# Tuning a minibinder against a Nitrospinaceae PBP domain-containing protein

The starting design is a 66-residue helical minibinder that lays its second and third helices against a PBP domain-containing protein from Nitrospinaceae.

Target sequence: MMTKHLVMGFVLIVLFASNSYGEPIVFIVNKDNPIASISNSGIQKIFLKKIKRWDSGEKAVPINLYNNTLVKRDFVSSILGMILHEYDQYWLGVKQRTGETEPRVVKSSKFVLKIVSVNKEAIGYLPEKYFNKLGRSSREKIKVVGIAR

Starting binder: MSILDYLEEASFDFIYYMLKLQSLEEVLESLKQDLIEDGVSEDEIDIAIRAYKRAFEKAIRARRSQ

Predicted structure:
């Protein structure tokens, strides 16, 4: 009488465990940054400030978004393997131990784009949908170095 | 739509950061283009840019005096 619910629920969980329901995330740097690509692990290390410099020796400048953006939640989940509460606790712990804070936080994807367009050492992330709508002048100032699906 | 919404603490900190990278004129032009893209009227854009410039100049003076 009730066993059908348990079997269907288990099968659905298994079938969709590998699927991402978040929008793909595009990682961008300035067009003049010499890197061509970066792994998800490399992105994680930069955004957790475990790696603070590009291979060139220049300071890496990760640009974050407010917690109330969908792309921030998707980034924290897919790249950092956290939910937002765990993310906030991580940075609270880091601040208490070392005084470091999370990367510079901006309000929206347009501000991420503006910083990356003019700061050679910046790395940011955008929803793929937002990136795909960019005109040529905006695209010419940046390049894609990673995608998280 | 309102320029005052752009002047939230995070937005103000953003503009100060951008001024380390660009001139004030370049920052204000970028803001103007954003408002044009958002469909803000030219009259409202002019008002917003003057208010933003004044608020930013006041913040620069306050930081130098402190």
């Amino acid at each position: 009488m009730m066993t059908k619910h348990l079997v269907m629920g288990f099968v659905l969980i298994v079938l969709f465990a590998s699927n991402s329901y978040g929008e793909p995330i595009v990682f961008i740097v300035n067009k003049d940054n010499p890197i061509a690509s970066i792994s998800n692990s490399g992105i994680q290390k930069i955004f957790l400030k475990k790696i603070k410099r590009w291979d060139s020796g220049e300071k890496a400048v990760p640009i974050n978004l407010y917690n109330n953006t969908l792309v921030k939640r998707d980034f924290v989940s897919s790249i950092l393997g956290m939910i937002l509460h765990e993310y906030d606790q991580y940075w609270l712990g880091v601040k208490q131990r070392t005084g470091e804070t999370e990367p510079r936080v901006v309000k929206s994807s347009k501000f991420v784009l503006k910083i990356v367009s003019v700061n050679k050492e910046a790395i940011g992330y955008l929803p793929e949908k937002y990136f795909n709508k960019l005109g040529r002048s905006s695209r010419e100032k940046i390049k894609v170095v990673g995608i998280a699906r | 739509m309102s320029i005052l919404d752009y002047l939230e603490e995070a937005s103000f900190d953003f503009i100060y950061y951008m001024l380390k990278l660009q001139s004030l004129e370049e920052v204000l032009e970028s803001l103007k283009q954003d408002l044009i893209e958002d469909g803000v009227s030219e009259d409202e854009i002019d008002i917003a840019i003057r208010a933003y410039k004044r608020a930013f100049e006041k913040a620069i003076r306050a930081r130098r005096s402190q």

On the binder's second helix, F14, Y17, M18 and L21 cover a patch formed by target F111, K114, I115 and V118. Binder Y17 also hydrogen-bonds to target N119, and binder D13 pairs with target R104. From the third helix, D34 and D38 form salt bridges with target K114 and K110, respectively.

Every structure and effect here comes from computational prediction, with nothing measured. Each mutant is compared with the parent sequence, meaning the best design so far, and all substitutions are in the binder.

## 1. E8R and Y17V

All told, the E8R/Y17V mutant is predicted to bind more weakly. It has no reliable pose. Valine probably cannot replace the tyrosine's reach to target R104, I115 and N119, and arginine puts a positive charge near target K107. Either could be responsible.

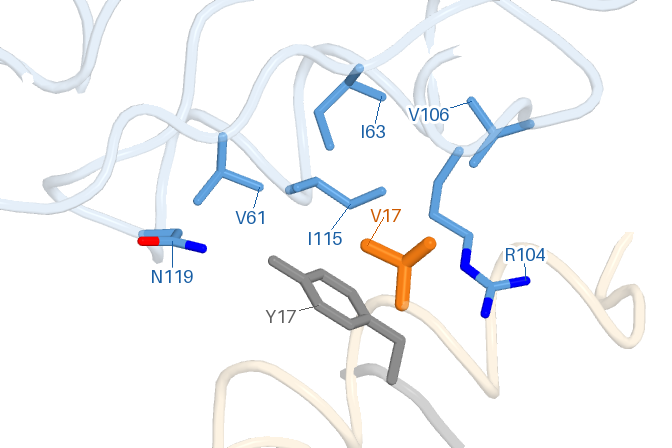
Y17V near target R104, I115 and N119, with the old side chain gray, the new one orange and target residues blue. In every panel, a dashed line is a polar contact in that particular model; the text follows the consensus of the predictions, so the two can differ.

## 2. S11D, M18L and L21F

Our model suggests that S11D, M18L and L21F together enhance recognition of the target. In the loop, D11 forms a salt bridge with target K107, which serine only grazed. L18 keeps target K114 and I115 but gives up V118, while F21 sets a broader surface against target V118 and N119. Although binder D13 loses its salt bridge, this becomes the parent sequence.

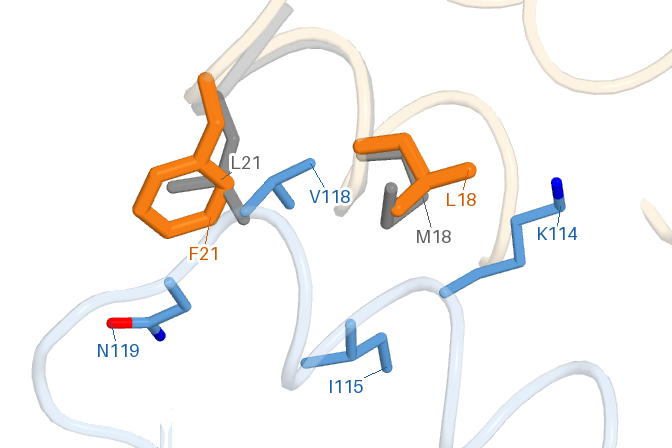
M18L and L21F beside target K114, I115, V118 and N119.

## 3. F21L

Seemingly, the F21L mutant's predicted affinity is far lower than the parent's. Restoring leucine leaves no dependable pose, so the ring against target V118 and N119 appears important in this background. Perhaps it compensates for L18 not reaching V118.

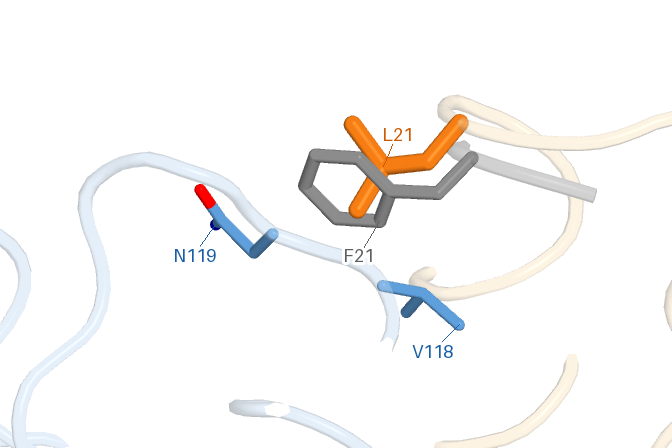
F21L beside target V118 and N119.

## 4. Q22N

Consider Q22N: predicted affinity is sharply lowered. Q22, in the loop after the second helix, rests on target V118. Asparagine is one methylene shorter and may fall short, though that hardly explains why the whole pose becomes uncertain.

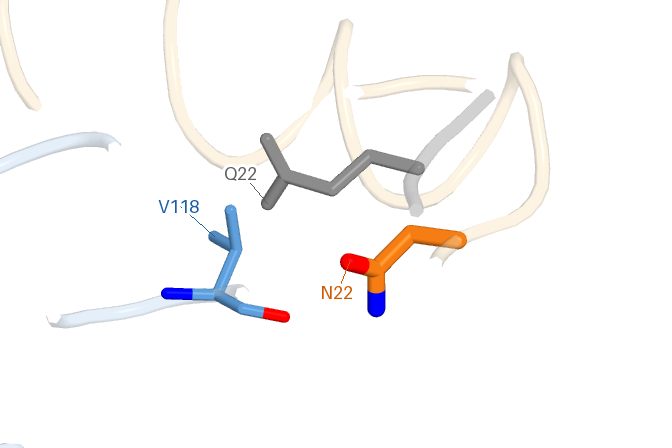
Q22N next to target V118.

## 5. D13N and Y17F

Now, when it comes to D13N with Y17F, modelled binding gets much worse. No convincing complex emerges. Phenylalanine lacks the hydroxyl that bonds to target N119, making it a plausible culprit. D13 has no stable contact in the parent, but removing its charge may also matter on this basic surface.

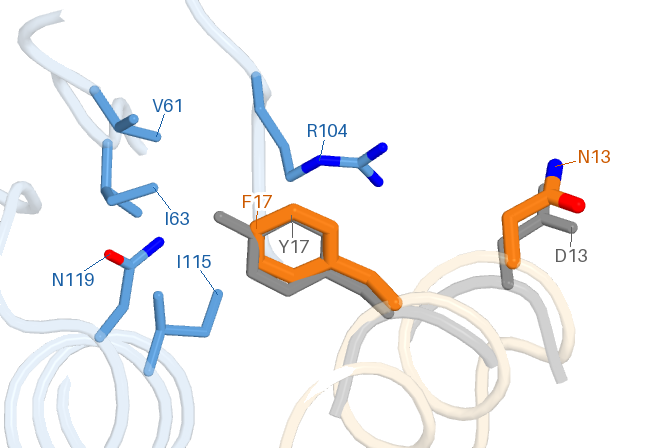
Y17F and D13N with target R104, I115 and N119.

## 6. F14W

All told, the F14W mutant is expected to bind more weakly. Phenylalanine on the second helix touches target F111, K114 and I115, whereas tryptophan keeps only F111. The salt bridge from binder D11 to target K107 also disappears, suggesting that the larger ring disturbs how the binder sits.

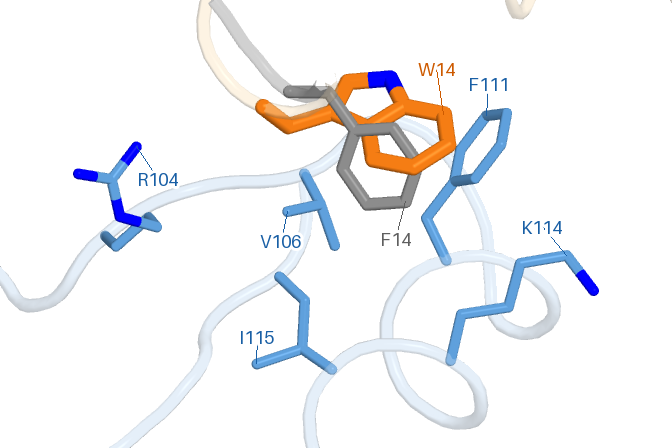
F14W near target F111, K114 and I115.

## 7. E9Y

Our model suggests that E9Y has essentially no effect on recognition. Both side chains lean on target F111 from the first helix, and an aromatic partner brings no evident benefit here. The parent keeps E9.

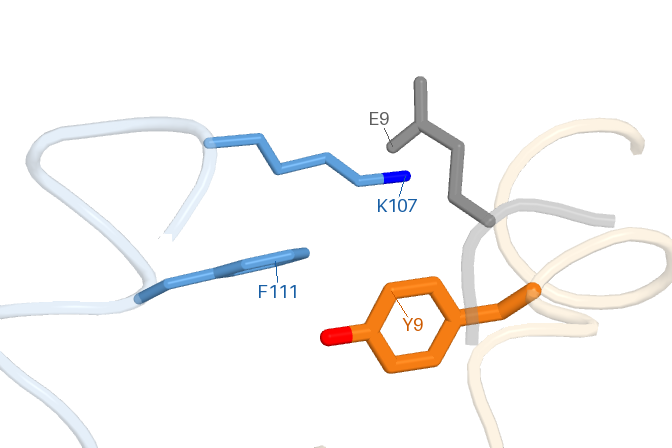
E9Y near target K107 and F111, with the old binder overlaid on the new pose.

## 8. A10I and Y16F

The A10I/Y16F mutant's computed affinity is higher than the parent's. The contacts don't explain this. Neither I10 in the loop nor F16 on the second helix touches the target consistently, and both the E9 contact with target F111 and the D11 salt bridge to target K107 are lost. The effect may lie within the binder's own fold. Both substitutions carry forward.

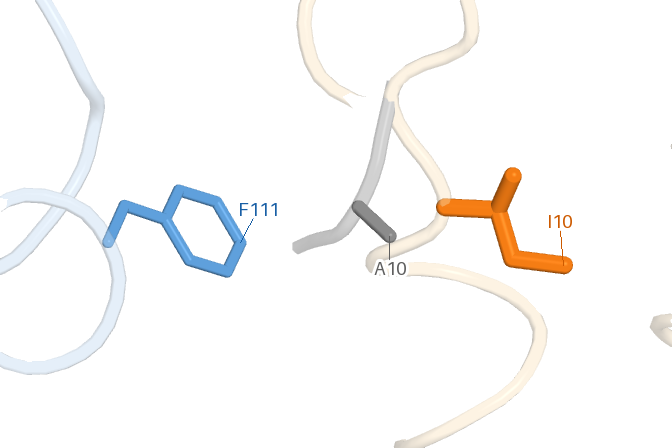
A10I near target F111.

## 9. D11Y and F21Y

Consider D11Y with F21Y. Relative to the parent, predicted affinity drops steeply. Y21 adds a hydrogen bond to target N119, but Y11 leaves target K107 for F111. Binder F14 also loses target V106, and L18 loses target I115. One new bond apparently cannot offset the rearrangement.

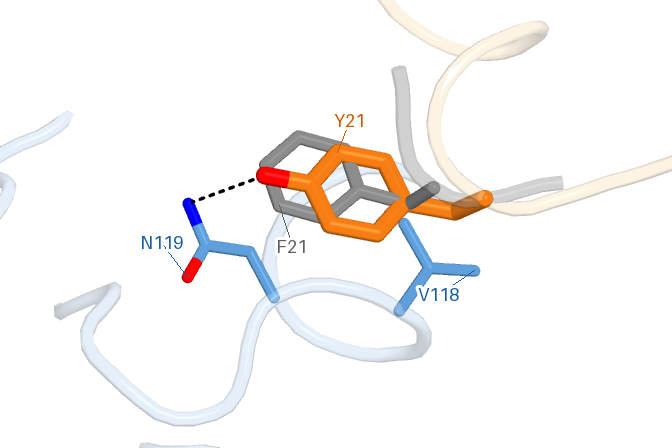
F21Y beside target V118 and N119.

## 10. L18F

As for L18F, modelled binding gets much worse. Leucine nestles against target K114 and I115 at the middle of the interface. With phenylalanine there is no trustworthy pose, possibly because a rigid ring is too bulky for that space.

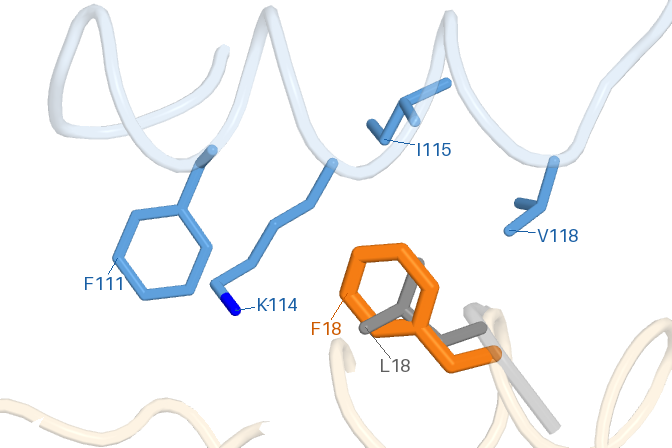
L18F among target F111, K114, I115 and V118.

## 11. Q22L, L31Y and D34E

All told, the Q22L/L31Y/D34E mutant is predicted to bind far more weakly. Its placement is unresolved. Q22L changes the contact with target V118, L31Y adds bulk near target K114, and D34E lengthens the acid that pairs with that lysine. Their effects cannot be separated.

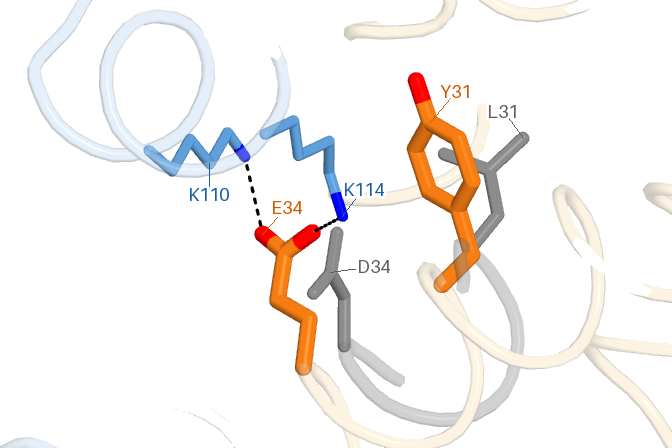
D34E and L31Y near target K110 and K114.

## 12. F14K and Y17M

Our model suggests that F14K with Y17M severely hinders recognition. No credible pose remains. Lysine brings positive charge to where F14 meets target V106, F111, K114 and I115, while methionine cannot reproduce the tyrosine's hydrogen bond to target N119.

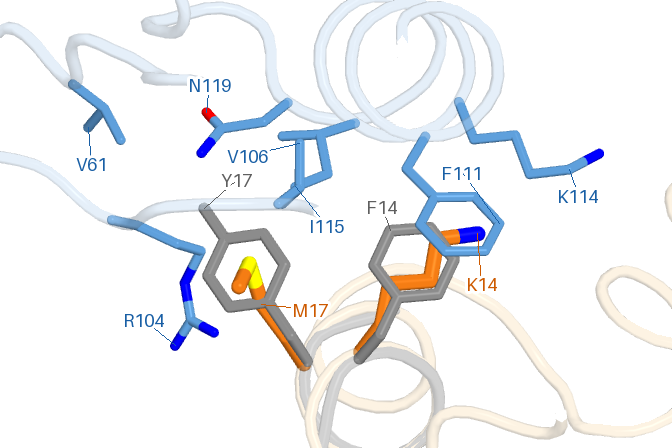
F14K and Y17M near target F111, K114, I115 and N119, with the mutant overlaid on the parent's pose.

## 13. F14S

The F14S mutant's predicted affinity is far higher than the parent's. Serine retains only target F111, but neighbouring contacts grow: E8 makes a backbone hydrogen bond with target K107, and D11 bonds to that lysine's backbone and meets target F111. A small side chain probably lets this stretch settle closer, which also fits the poorer results with tryptophan and lysine. This is the new parent sequence.

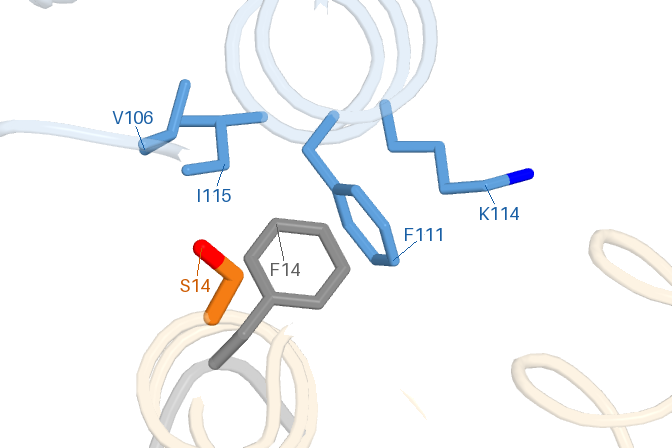
F14S near target V106, F111, K114 and I115.

## 14. L18M and F21Y

Consider L18M with F21Y: expected affinity is about unchanged. Y21 again hydrogen-bonds to target N119, but M18 keeps only target K114, giving up F111 and I115. Binder I15 also loses target F111, and D38 loses its salt bridge. Gains and losses may cancel, and the parent stays.

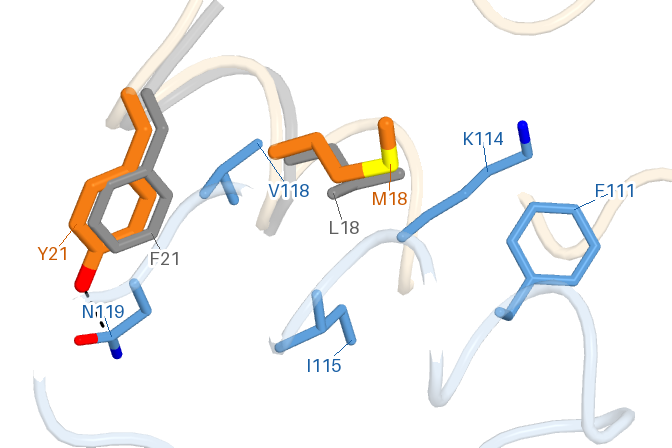
L18M and F21Y along target F111, K114, I115, V118 and N119.

## 15. D5E and D11S

When it comes to D5E with D11S, modelled binding gets worse. Position 5 stays clear of the target either way. S11 still touches target K107 but loses the bond to its backbone and the contact with target F111, the likelier cause. New contacts from binder I10 to target F111 and binder D13 to target R104 don't make up for it.

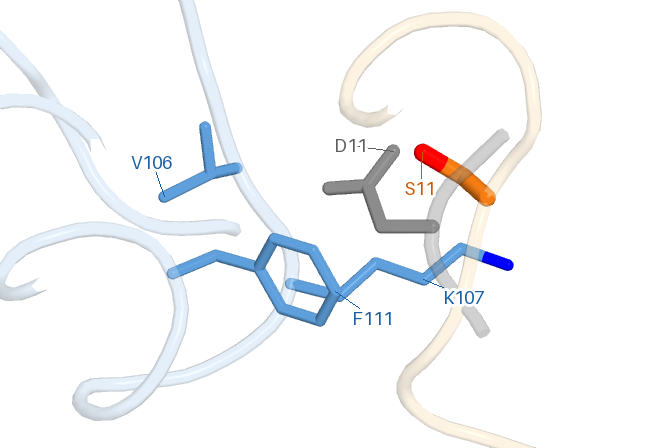
D11S beside target V106, K107 and F111.

## 16. L18Q and D38Y

All told, the L18Q/D38Y mutant is expected to bind far more weakly. It cannot be placed with confidence. Glutamine puts a polar amide where leucine covers target F111, K114 and I115, and tyrosine removes the acid paired with target K110. Both are plausible costs.

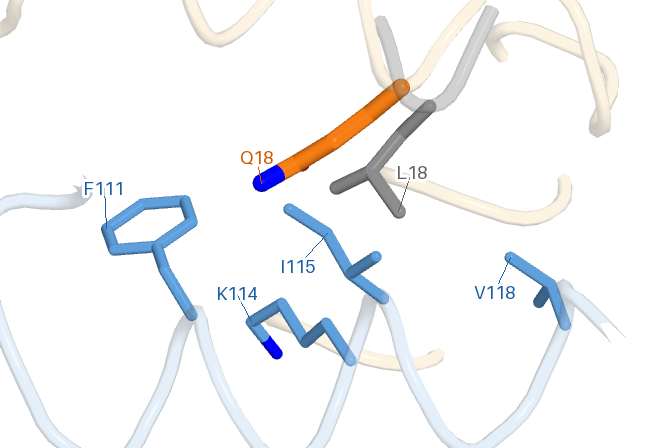
L18Q near target F111, K114 and I115, with the mutant overlaid on the parent's pose.

## 17. Y17M

Our model suggests that Y17M alone hinders recognition. Methionine still lies against target R104 and I115, but the hydrogen bond to target N119 is gone. Binder I10 gains a backbone bond with target K107, and K20 moves away from the like-charged target R104, yet neither compensates. This points to the tyrosine's hydroxyl being useful.

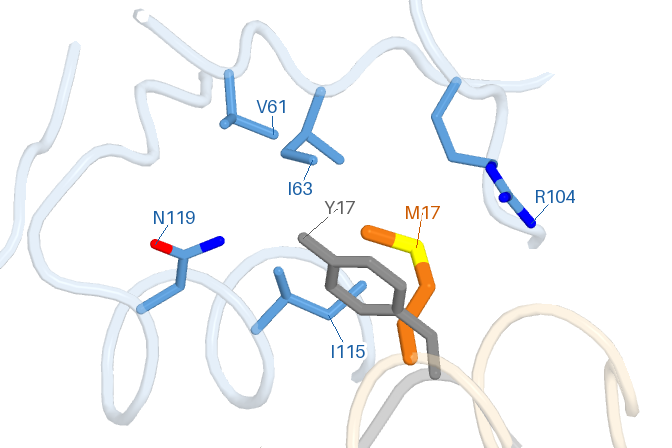
Y17M near target R104, I115 and N119.

## What this target wants from a binder

The best design overall is the mutant from step 13, carrying A10I, S11D, F14S, Y16F, M18L and L21F. Its interface is confidently modelled, and it is predicted to bind far better than the starting design.

Final binder: MSILDYLEEIDFDSIFYLLKFQSLEEVLESLKQDLIEDGVSEDEIDIAIRAYKRAFEKAIRARRSQ

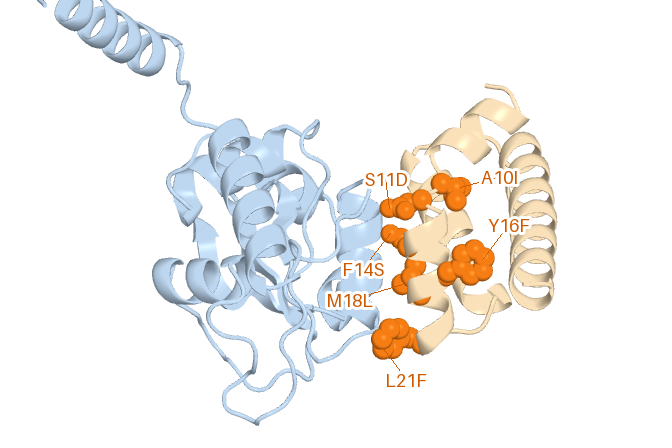
The final complex, with the target pale blue, the binder pale orange and side chains that differ from the start as orange spheres.

The predictions favor a second helix that covers target F111, I115 and V118 with carefully sized side chains: a mid-sized nonpolar residue such as leucine at 18, phenylalanine at 21, and glutamine just beyond at 22. Tyrosine at 17 supplies both packing and a hydrogen bond to target N119. At 14 they favor a small serine, with aspartate at 11 engaging target K107. Binder D34 and D38 suit target K114 and K110, and S30 hydrogen-bonds to K114, though none of these three was changed alone.

The predictions argue against bulky rings at 14 or 18, shrinking 21 or 22, and losing the tyrosine at 17. More tentatively, since those substitutions came in combinations, they also discourage adding positive charge or removing acids near the target's lysines.